Student: What is the target, and where does the binder sit?

Tutor: It is a YbjN domain-containing protein from Corynebacterium argentoratense. The binder, a nanobody, lies against a set of strands and their neighbouring loops. The structures and binding effects we discuss are computer predictions, presumably sensible but not measured.

Student: The target sequence is MPTNSTNDSAHPDACTPVDAERIRAFTYKLGVTATLNGSTVAYAYPEATFGFSVLDIPQQPQQLVSEAVWSSAVPTQDAPLVLAACNEWNLHNITPALHFIEPGGDHAGYLALRMHRSAIVDAGLSDNQLGAFITTTIELGRRCCAWLETQLPNAINAADVKGQ

The starting nanobody is QVQLQESGGGLVQPGGSLRLSCAASGSVFRIYYAGWYRQAPGKQREQVATITDGGTINYADSVKGRFTISRDNAKNTVYLQMNSLKPEDTAVYYCNAVLSTYTPVVEDSWGQGTQVTVSS

Predicted structure:
């Protein structure tokens, strides 16, 4: 003793704390540029922006959350169709959870669709676990966006709503 | 950026009541956590009451049974009902929230504080 120890923190299976810098470091594996907006690391795709954040809430286990906003907006008169689409997606898919909001302000008259996923991470994650969370979140979220395109014919690019 | 605005502070007699409000402005998607903190002059800031999106509530021992935290998700507002106020409750009260926005951003935000003064 000692034997060939595997307690080196550089071991690929080692679980270490998750933070924004560690999430941002994953950029090179995705081939897209991350932006840091406050404590949120965002990966922008044509159809959605995926934000990843570590939540530290008193007396709760630490969480890694992803929130993604579909790049299209839907007129509010289509709310019944949006509700049906959200319900249908959630019935058949464990993740992401799909919801809609009414952002208001410059987006008055339109609905936005938002995807959500979370994991408890207070024991840390290995690099493989963190990578799997990020990549599957983006993959499944982009799949959800492609599906939404087939369900919501009156959706328009959200950038066109602001009245530039 | 989301801004938190406290209101409802003021001067009150011992035994009186006040209701503090904390309204989040902007396109708020979800409030994961909200809390009220207070700081008296020369003292450290202390947690008074907290509430999570799952409904878990915690109170400081000094306020249990007298204070009630609640939230109205439709208005993106968190309340602190303060009953049976004592001179020891005199402090600046701060709202804190961890919340998400449309863009999407998760922010840990603080209000600027509202003064509560309990005096005979």
């Amino acid at each position: 003793m000692p034997t060939n120890s595997t307690n080196d923190s550089a071991h690929p299976d080692a679980c270490t704390p998750v933070d924004a810098e560690r999430i941002r470091a994953f950029t090179y594996k995705l081939g897209v540029t991350a932006t840091l907006n406050g404590s949120t690391v965002a990966y922008a795709y044509p159809e959605a922006t995926f934000g990843f954040s570590v939540l530290d809430i008193p007396q709760q286990p630490q969480q890694l959350v992803s929130e993604a906003v579909w790049s299209s907006a839907v007129p509010t008169q289509d709310a019944p169709l949006v509700l049906a689409a959200c319900n249908e997606w959630n019935l058949h898919n464990i993740t992401p959870a799909l919801h809609f909001i009414e952002p208001g302000g410059d987006h008055a008259g339109y609905l936005a669709l938002r995807m959500h996923r979370s994991a408890i991470v207070d024991a840390g994650l290995s690099d493989n676990q963190l990578g799997a969370f990020i990549t599957t979140t983006i993959e499944l979220g982009r799949r959800c966006c492609a599906w939404l395109e087939t369900q919501l014919p009156n959706a328009i690019n959200a950038a066109d709503v602001k009245g530039q | 950026q989301v801004q938190l605005q406290e209101s409802g502070g003021g001067l009150v007699q011992p035994g009186g009541s006040l209701r503090l409000s904390c309204a989040a402005s902007g396109s708020v998607f979800r409030i994961y956590y909200a809390g009220w903190y207070r700081q008296a002059p020369g003292k450290q800031r202390e947690q008074v009451a907290t509430i999570t999106d799952g409904g878990t509530i915690n109170y400081a021992d000094s306020v249990k049974g007298r204070f009630t935290i609640s939230r109205d998700n439709a208005k993106n507002t968190v309340y602190l009902q303060m009953n049976s106020l004592k001179p020891e409750d005199t402090a600046v009260y701060y709202c804190n929230a961890v919340l998400s926005t449309y863009t999407p951003v998760v922010e840990d935000s603080w209000g600027q504080g509202t003064q509560v003064t309990v005096s005979s």

Numbering is sequential along each chain, with no antibody scheme. The first round is V106N, in CDR3. What does the valine touch?

Tutor: It rests against the target's S53 and L55, and its backbone hydrogen-bonds to T40. Predicted affinity falls sharply with asparagine, and the binder cannot be placed reliably. A polar amide probably suits the leucine's greasy surface poorly.

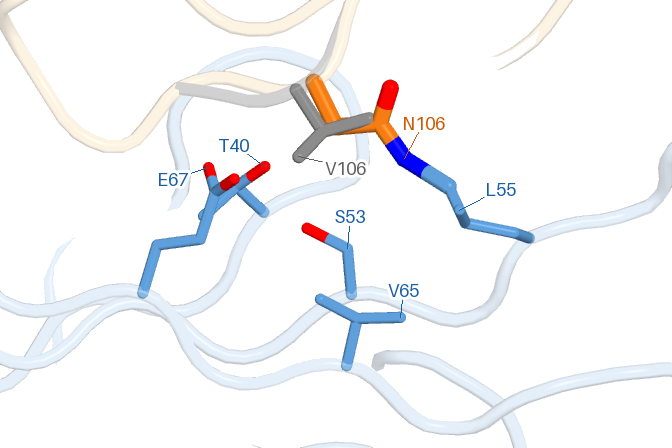
V106N near target T40, S53 and L55, with the old side chain gray, the new one orange and target residues blue. These views use one predicted model apiece and draw its polar contacts as dashes; the text goes by what most predictions agree on, which may be fewer bonds.

Student: What about Y32F, in CDR1?

Tutor: The tyrosine lies against the target's L55 and E67, hydrogen-bonding to E67 and H116. The substitution underperforms in silico. Phenylalanine touches all of these, plus V65, but forms neither bond, so the hydroxyl seems to matter.

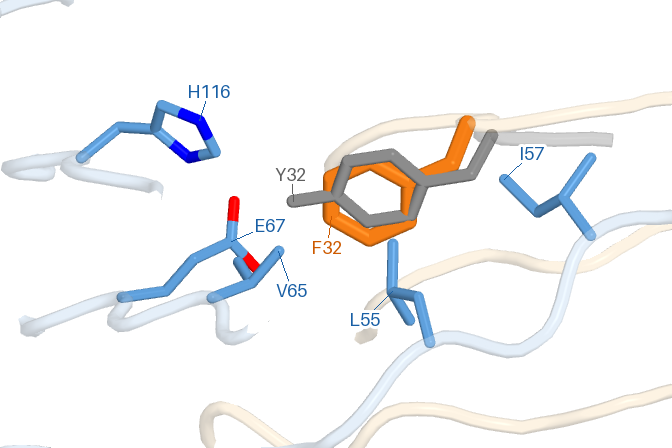
Y32F with target L55, V65, E67 and H116.

Student: And Y33K, next door?

Tutor: That ring contacts I57 and P58 in a target loop. The predicted effect is strongly negative. Lysine reaches only I57, and the binder's V106 loses L55. A flexible, charged chain is likely a poor cover for this nonpolar patch.

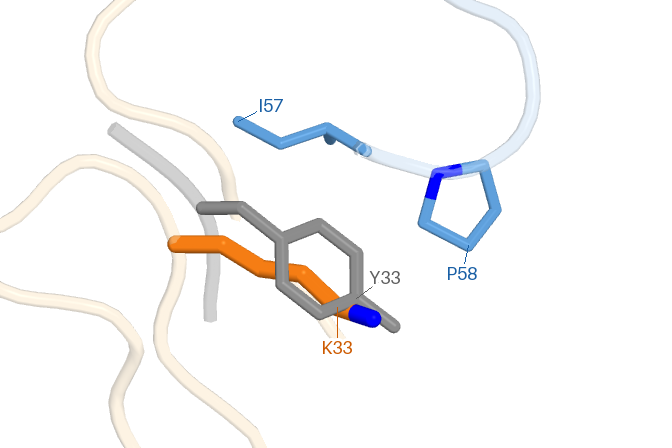
Y33K with target I57 and P58.

Student: How does F29W fare, also in CDR1?

Tutor: The phenylalanine sits against the target's H99, I101 and R114. Predicted affinity rises. Tryptophan keeps those neighbours and adds F100, though that extra contact need not be the cause. This becomes the best design so far.

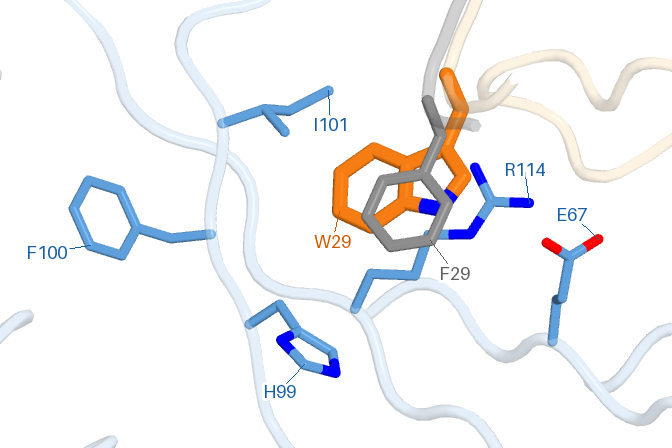
F29W with target H99, F100, I101 and R114.

Student: With W29 in place, what does V105F do?

Tutor: This CDR3 valine touches the target's N37. Phenylalanine underperforms in silico. It adds T40, but the binder's Y32 loses its nonbonded contact with E67 and its bond to H116, while the binder's S100 loses its bond to E67. The bulk may shift the loops, so valine stays.

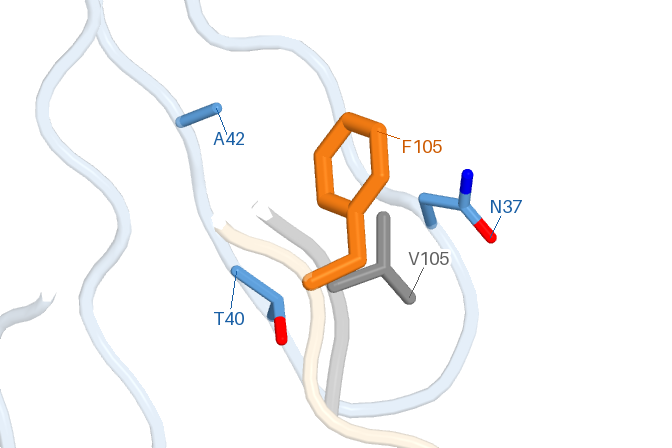
V105F with target N37, T40 and A42.

Student: Y32R?

Tutor: It replaces the tyrosine that touches target L55 and bonds to E67 and H116. Predicted affinity falls steeply. Arginine keeps L55 and forms a salt bridge with E67, while the binder's Y102 and V106 gain backbone bonds to R114 and S39. Pairing charges apparently cannot replace the ring and hydroxyl.

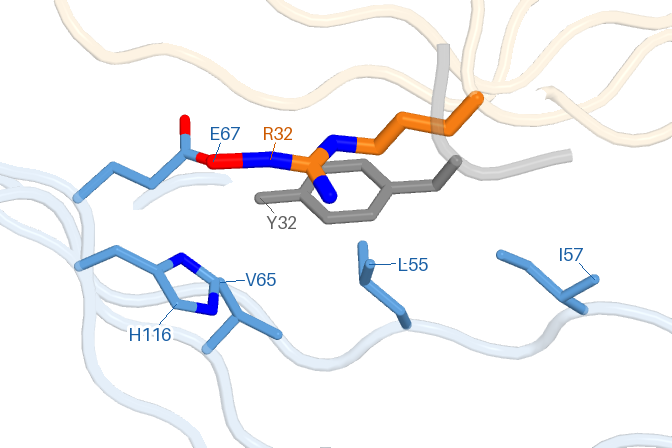
Y32R with target L55, E67 and H116.

Student: And Y32H?

Tutor: Here the same tyrosine, between target L55, E67 and H116, gives way to a smaller polar ring. The predicted effect is strongly negative, and no dependable binding geometry emerges. Histidine may be too short to reach the tyrosine's partners.

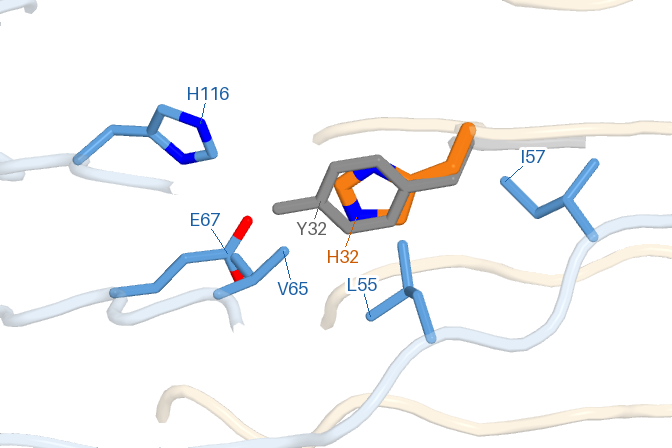
Y32H with target L55, E67 and H116.

Student: What happens with W29M?

Tutor: The tryptophan contacts the target's H99, F100, I101 and R114. Methionine outperforms it in silico, giving the new best design so far. It keeps I101 and R114 but trades the others for E67 and V69.

The binder also readjusts: Y32 bonds to R114 instead of H116, framework Q47 takes over from N58 in bonding to the target's Q59, and P104 leaves V69. Shedding a bulky ring may allow this, but the contacts do not single out a cause.

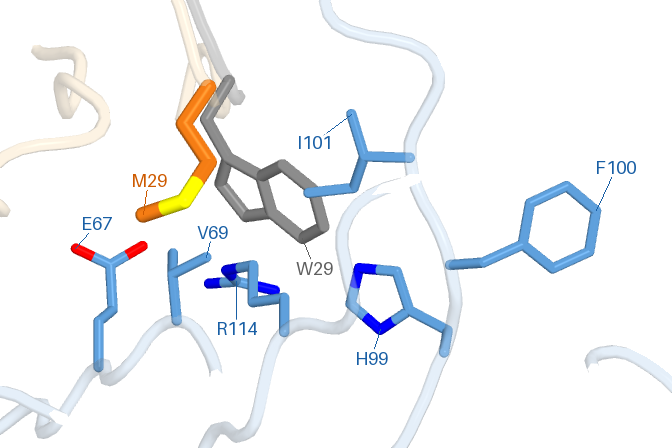
W29M with target E67, V69, H99, I101 and R114.

Student: Carrying M29 forward, what about N58F in CDR2?

Tutor: The asparagine now only grazes the target's Q59. Predicted affinity is essentially unchanged. The ring settles against Q59, but a nonpolar group presumably gains little from a polar loop residue. N58 stays.

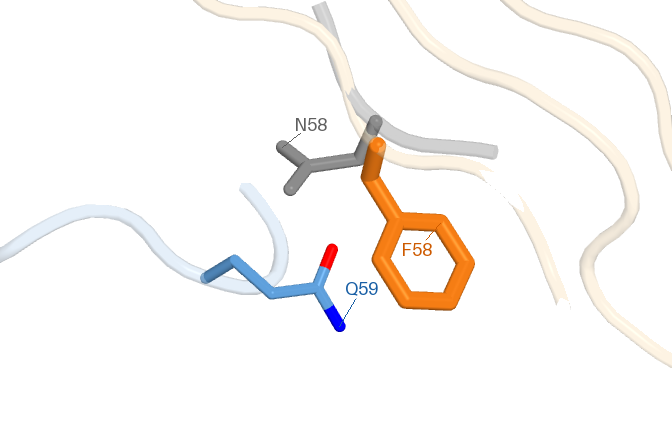
N58F with target Q59.

Student: Y32A?

Tutor: The tyrosine now contacts target L55, V65 and E67, and bonds to E67 and R114. Alanine underperforms badly in silico, leaving the binder's position uncertain. A methyl group can presumably supply neither the nonpolar coverage nor the bonds.

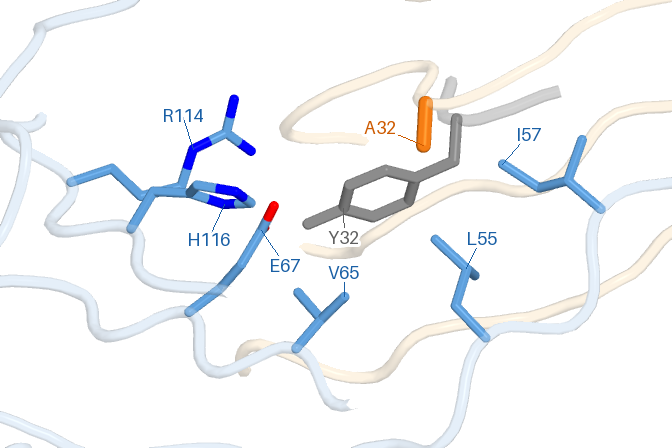
Y32A with target L55, V65, E67 and R114.

Student: What does V106T do?

Tutor: The valine still meets target S53 and L55, with its backbone bonded to T40. The predicted effect is negative. Threonine preserves all of that, although the binder's Y32 loses V65 and the bond to Q59 passes from Q47 back to N58. Since threonine has nearly valine's shape, this result, together with asparagine's, suggests polarity is unwelcome here.

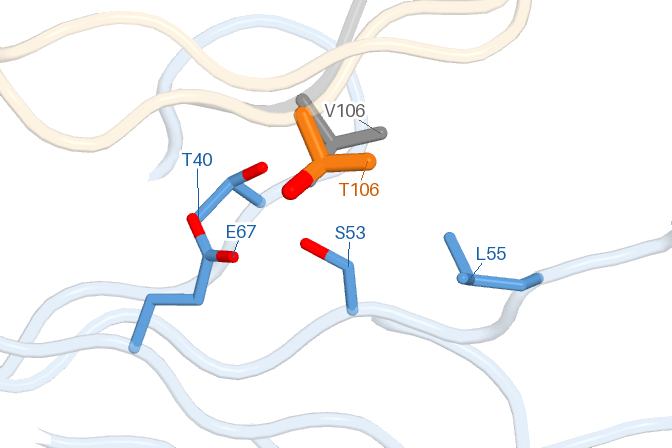
V106T with target T40, S53 and L55.

Student: And Y102N, in CDR3?

Tutor: This tyrosine leans on the target's I101 and P103. Predicted affinity falls a long way. Asparagine merely brushes V69, and the binder's Y32 switches its bond from R114 to H116. Losing a broad ring against nonpolar residues is the likely cost.

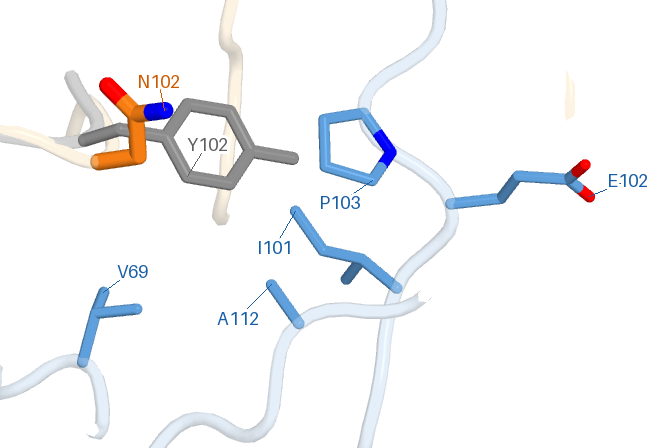
Y102N with target V69, I101 and P103.

Student: What about Y102F?

Tutor: Starting from the same contacts with target I101 and P103, this removes only the hydroxyl. The predicted effect is neutral. Phenylalanine keeps both and adds A112, so the ring appears to be what counts. The best design so far retains tyrosine.

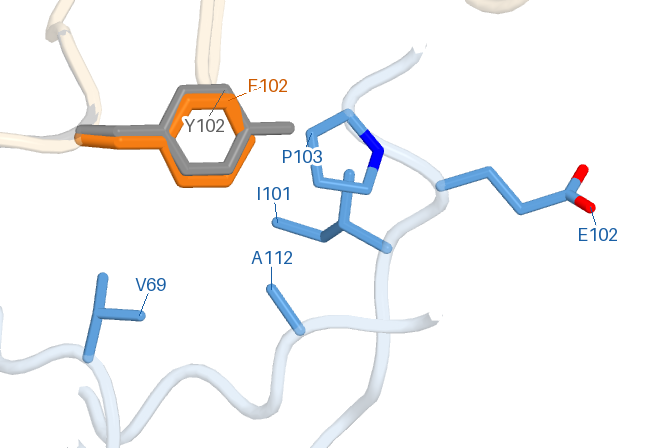
Y102F with target I101, P103 and A112.

Student: How does Y32F fare now that M29 is present?

Tutor: In this setting the tyrosine touches target L55, V65 and E67, and bonds to E67 and R114. The predicted effect is strongly negative. Phenylalanine keeps the nonbonded contacts but loses both bonds, and N58 again replaces Q47 as Q59's partner. Unlike the binder's Y102, this tyrosine seems to need its hydroxyl.

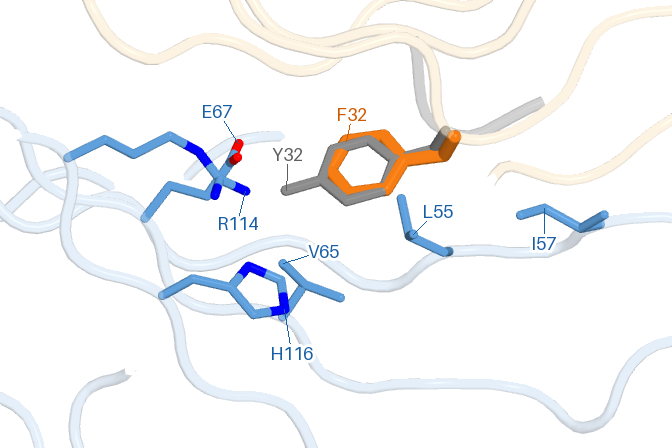
Y32F with target L55, V65, E67 and R114.

Student: R30E, in CDR1?

Tutor: The arginine sits close to the target's R114, positive beside positive. Predicted affinity holds about level. Glutamate touches R114 but forms no salt bridge. Perhaps water screens the charges here, making their sign unimportant. R30 stays.

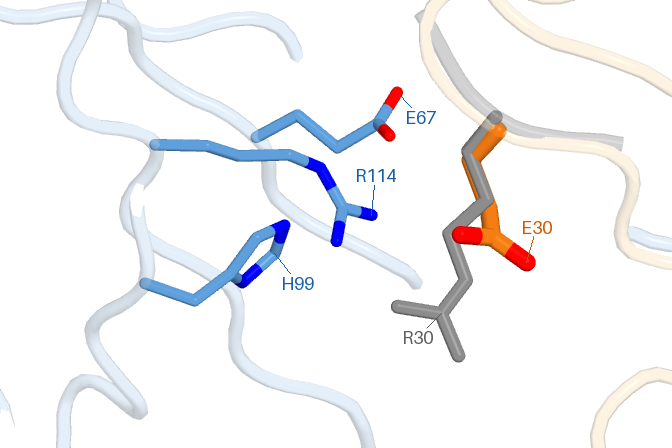
R30E with target E67, H99 and R114.

Student: And M29A?

Tutor: The methionine contacts target E67, V69, I101 and R114. Alanine performs about equally in silico. It touches only R114, while the binder's R30 moves from R114 to contact and bond with H116, and Y32 also shifts its bond from R114 to H116. Those changes may compensate, or methionine's contacts may matter little. Size alone cannot explain this position, since tryptophan outperforms phenylalanine in silico. M29 is kept.

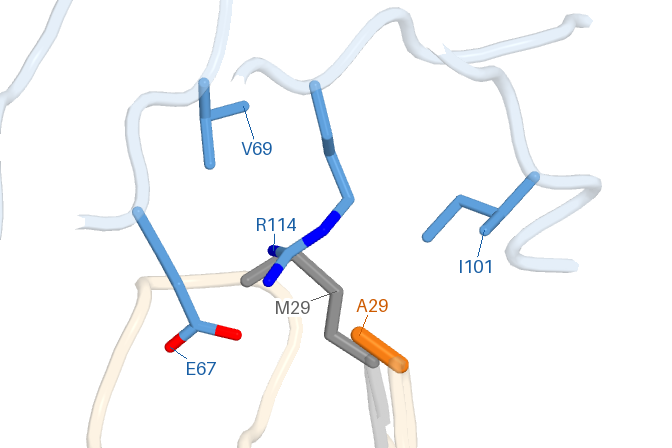
M29A with target E67, V69, I101 and R114.

Student: What does Y33R do?

Tutor: The tyrosine still covers target I57 and P58. Predicted affinity falls. Arginine reaches both, but the binder's Q47 loses its bond to Q59 and T52 loses Q60. As with lysine, a charged chain seems to seat this target loop less well than the ring does.

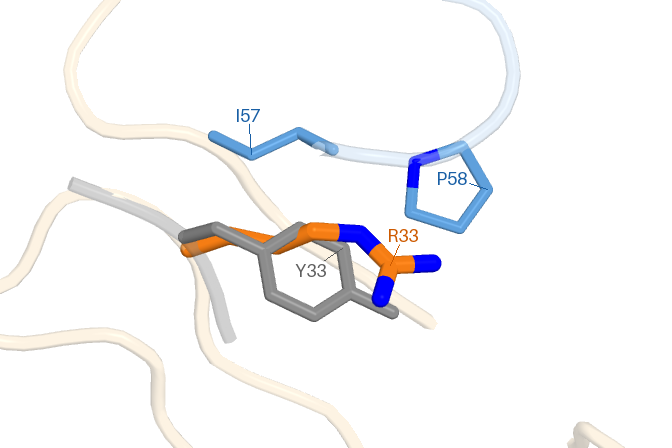
Y33R with target I57 and P58.

Student: And Y33V?

Tutor: This puts a small nonpolar group where the ring meets target I57 and P58. It underperforms in silico. Valine touches only I57, the same Q59 and Q60 contacts disappear, and the binder's Y32 loses V65. Being nonpolar is apparently not enough without the ring's reach.

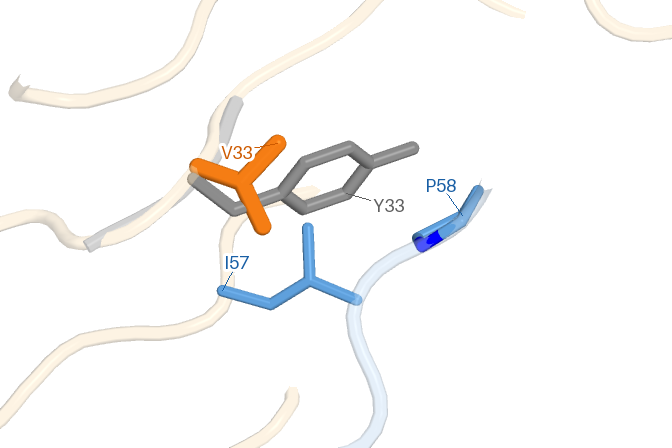
Y33V with target I57 and P58.

Student: Which design is best overall?

Tutor: The one carrying just F29M, reached by way of tryptophan. It far outperforms the start in silico, and its interface is predicted with confidence. Its sequence is QVQLQESGGGLVQPGGSLRLSCAASGSVMRIYYAGWYRQAPGKQREQVATITDGGTINYADSVKGRFTISRDNAKNTVYLQMNSLKPEDTAVYYCNAVLSTYTPVVEDSWGQGTQVTVSS

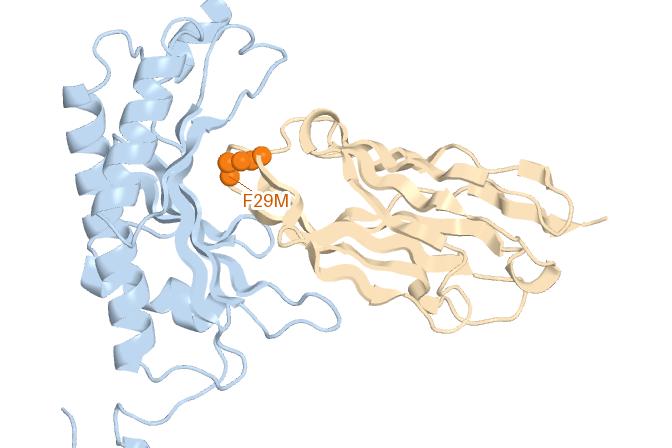
The final complex, with the target pale blue, the binder pale orange and the side chain changed by F29M as orange spheres.

Student: So what does this target want from a binder?

Tutor: The predictions favor tyrosine at binder position 32, with its ring against target L55 and V65 and its hydroxyl bonding to E67 and either R114 or H116. They favor another tyrosine at 33 to cover I57 and P58, and an aromatic ring at 102, with or without a hydroxyl, against I101 and P103. Valine is preferred at 106, beside S53 and L55, and over phenylalanine at 105, beside N37.

At binder position 29, methionine or alanine is predicted to do better than the aromatic rings, while 30 and 58 tolerate the substitutions tried. The things to avoid, by these predictions, are replacing Y32, putting a positive charge or a short side chain at 33, losing the ring at 102, adding bulk at 105 and introducing polarity at 106.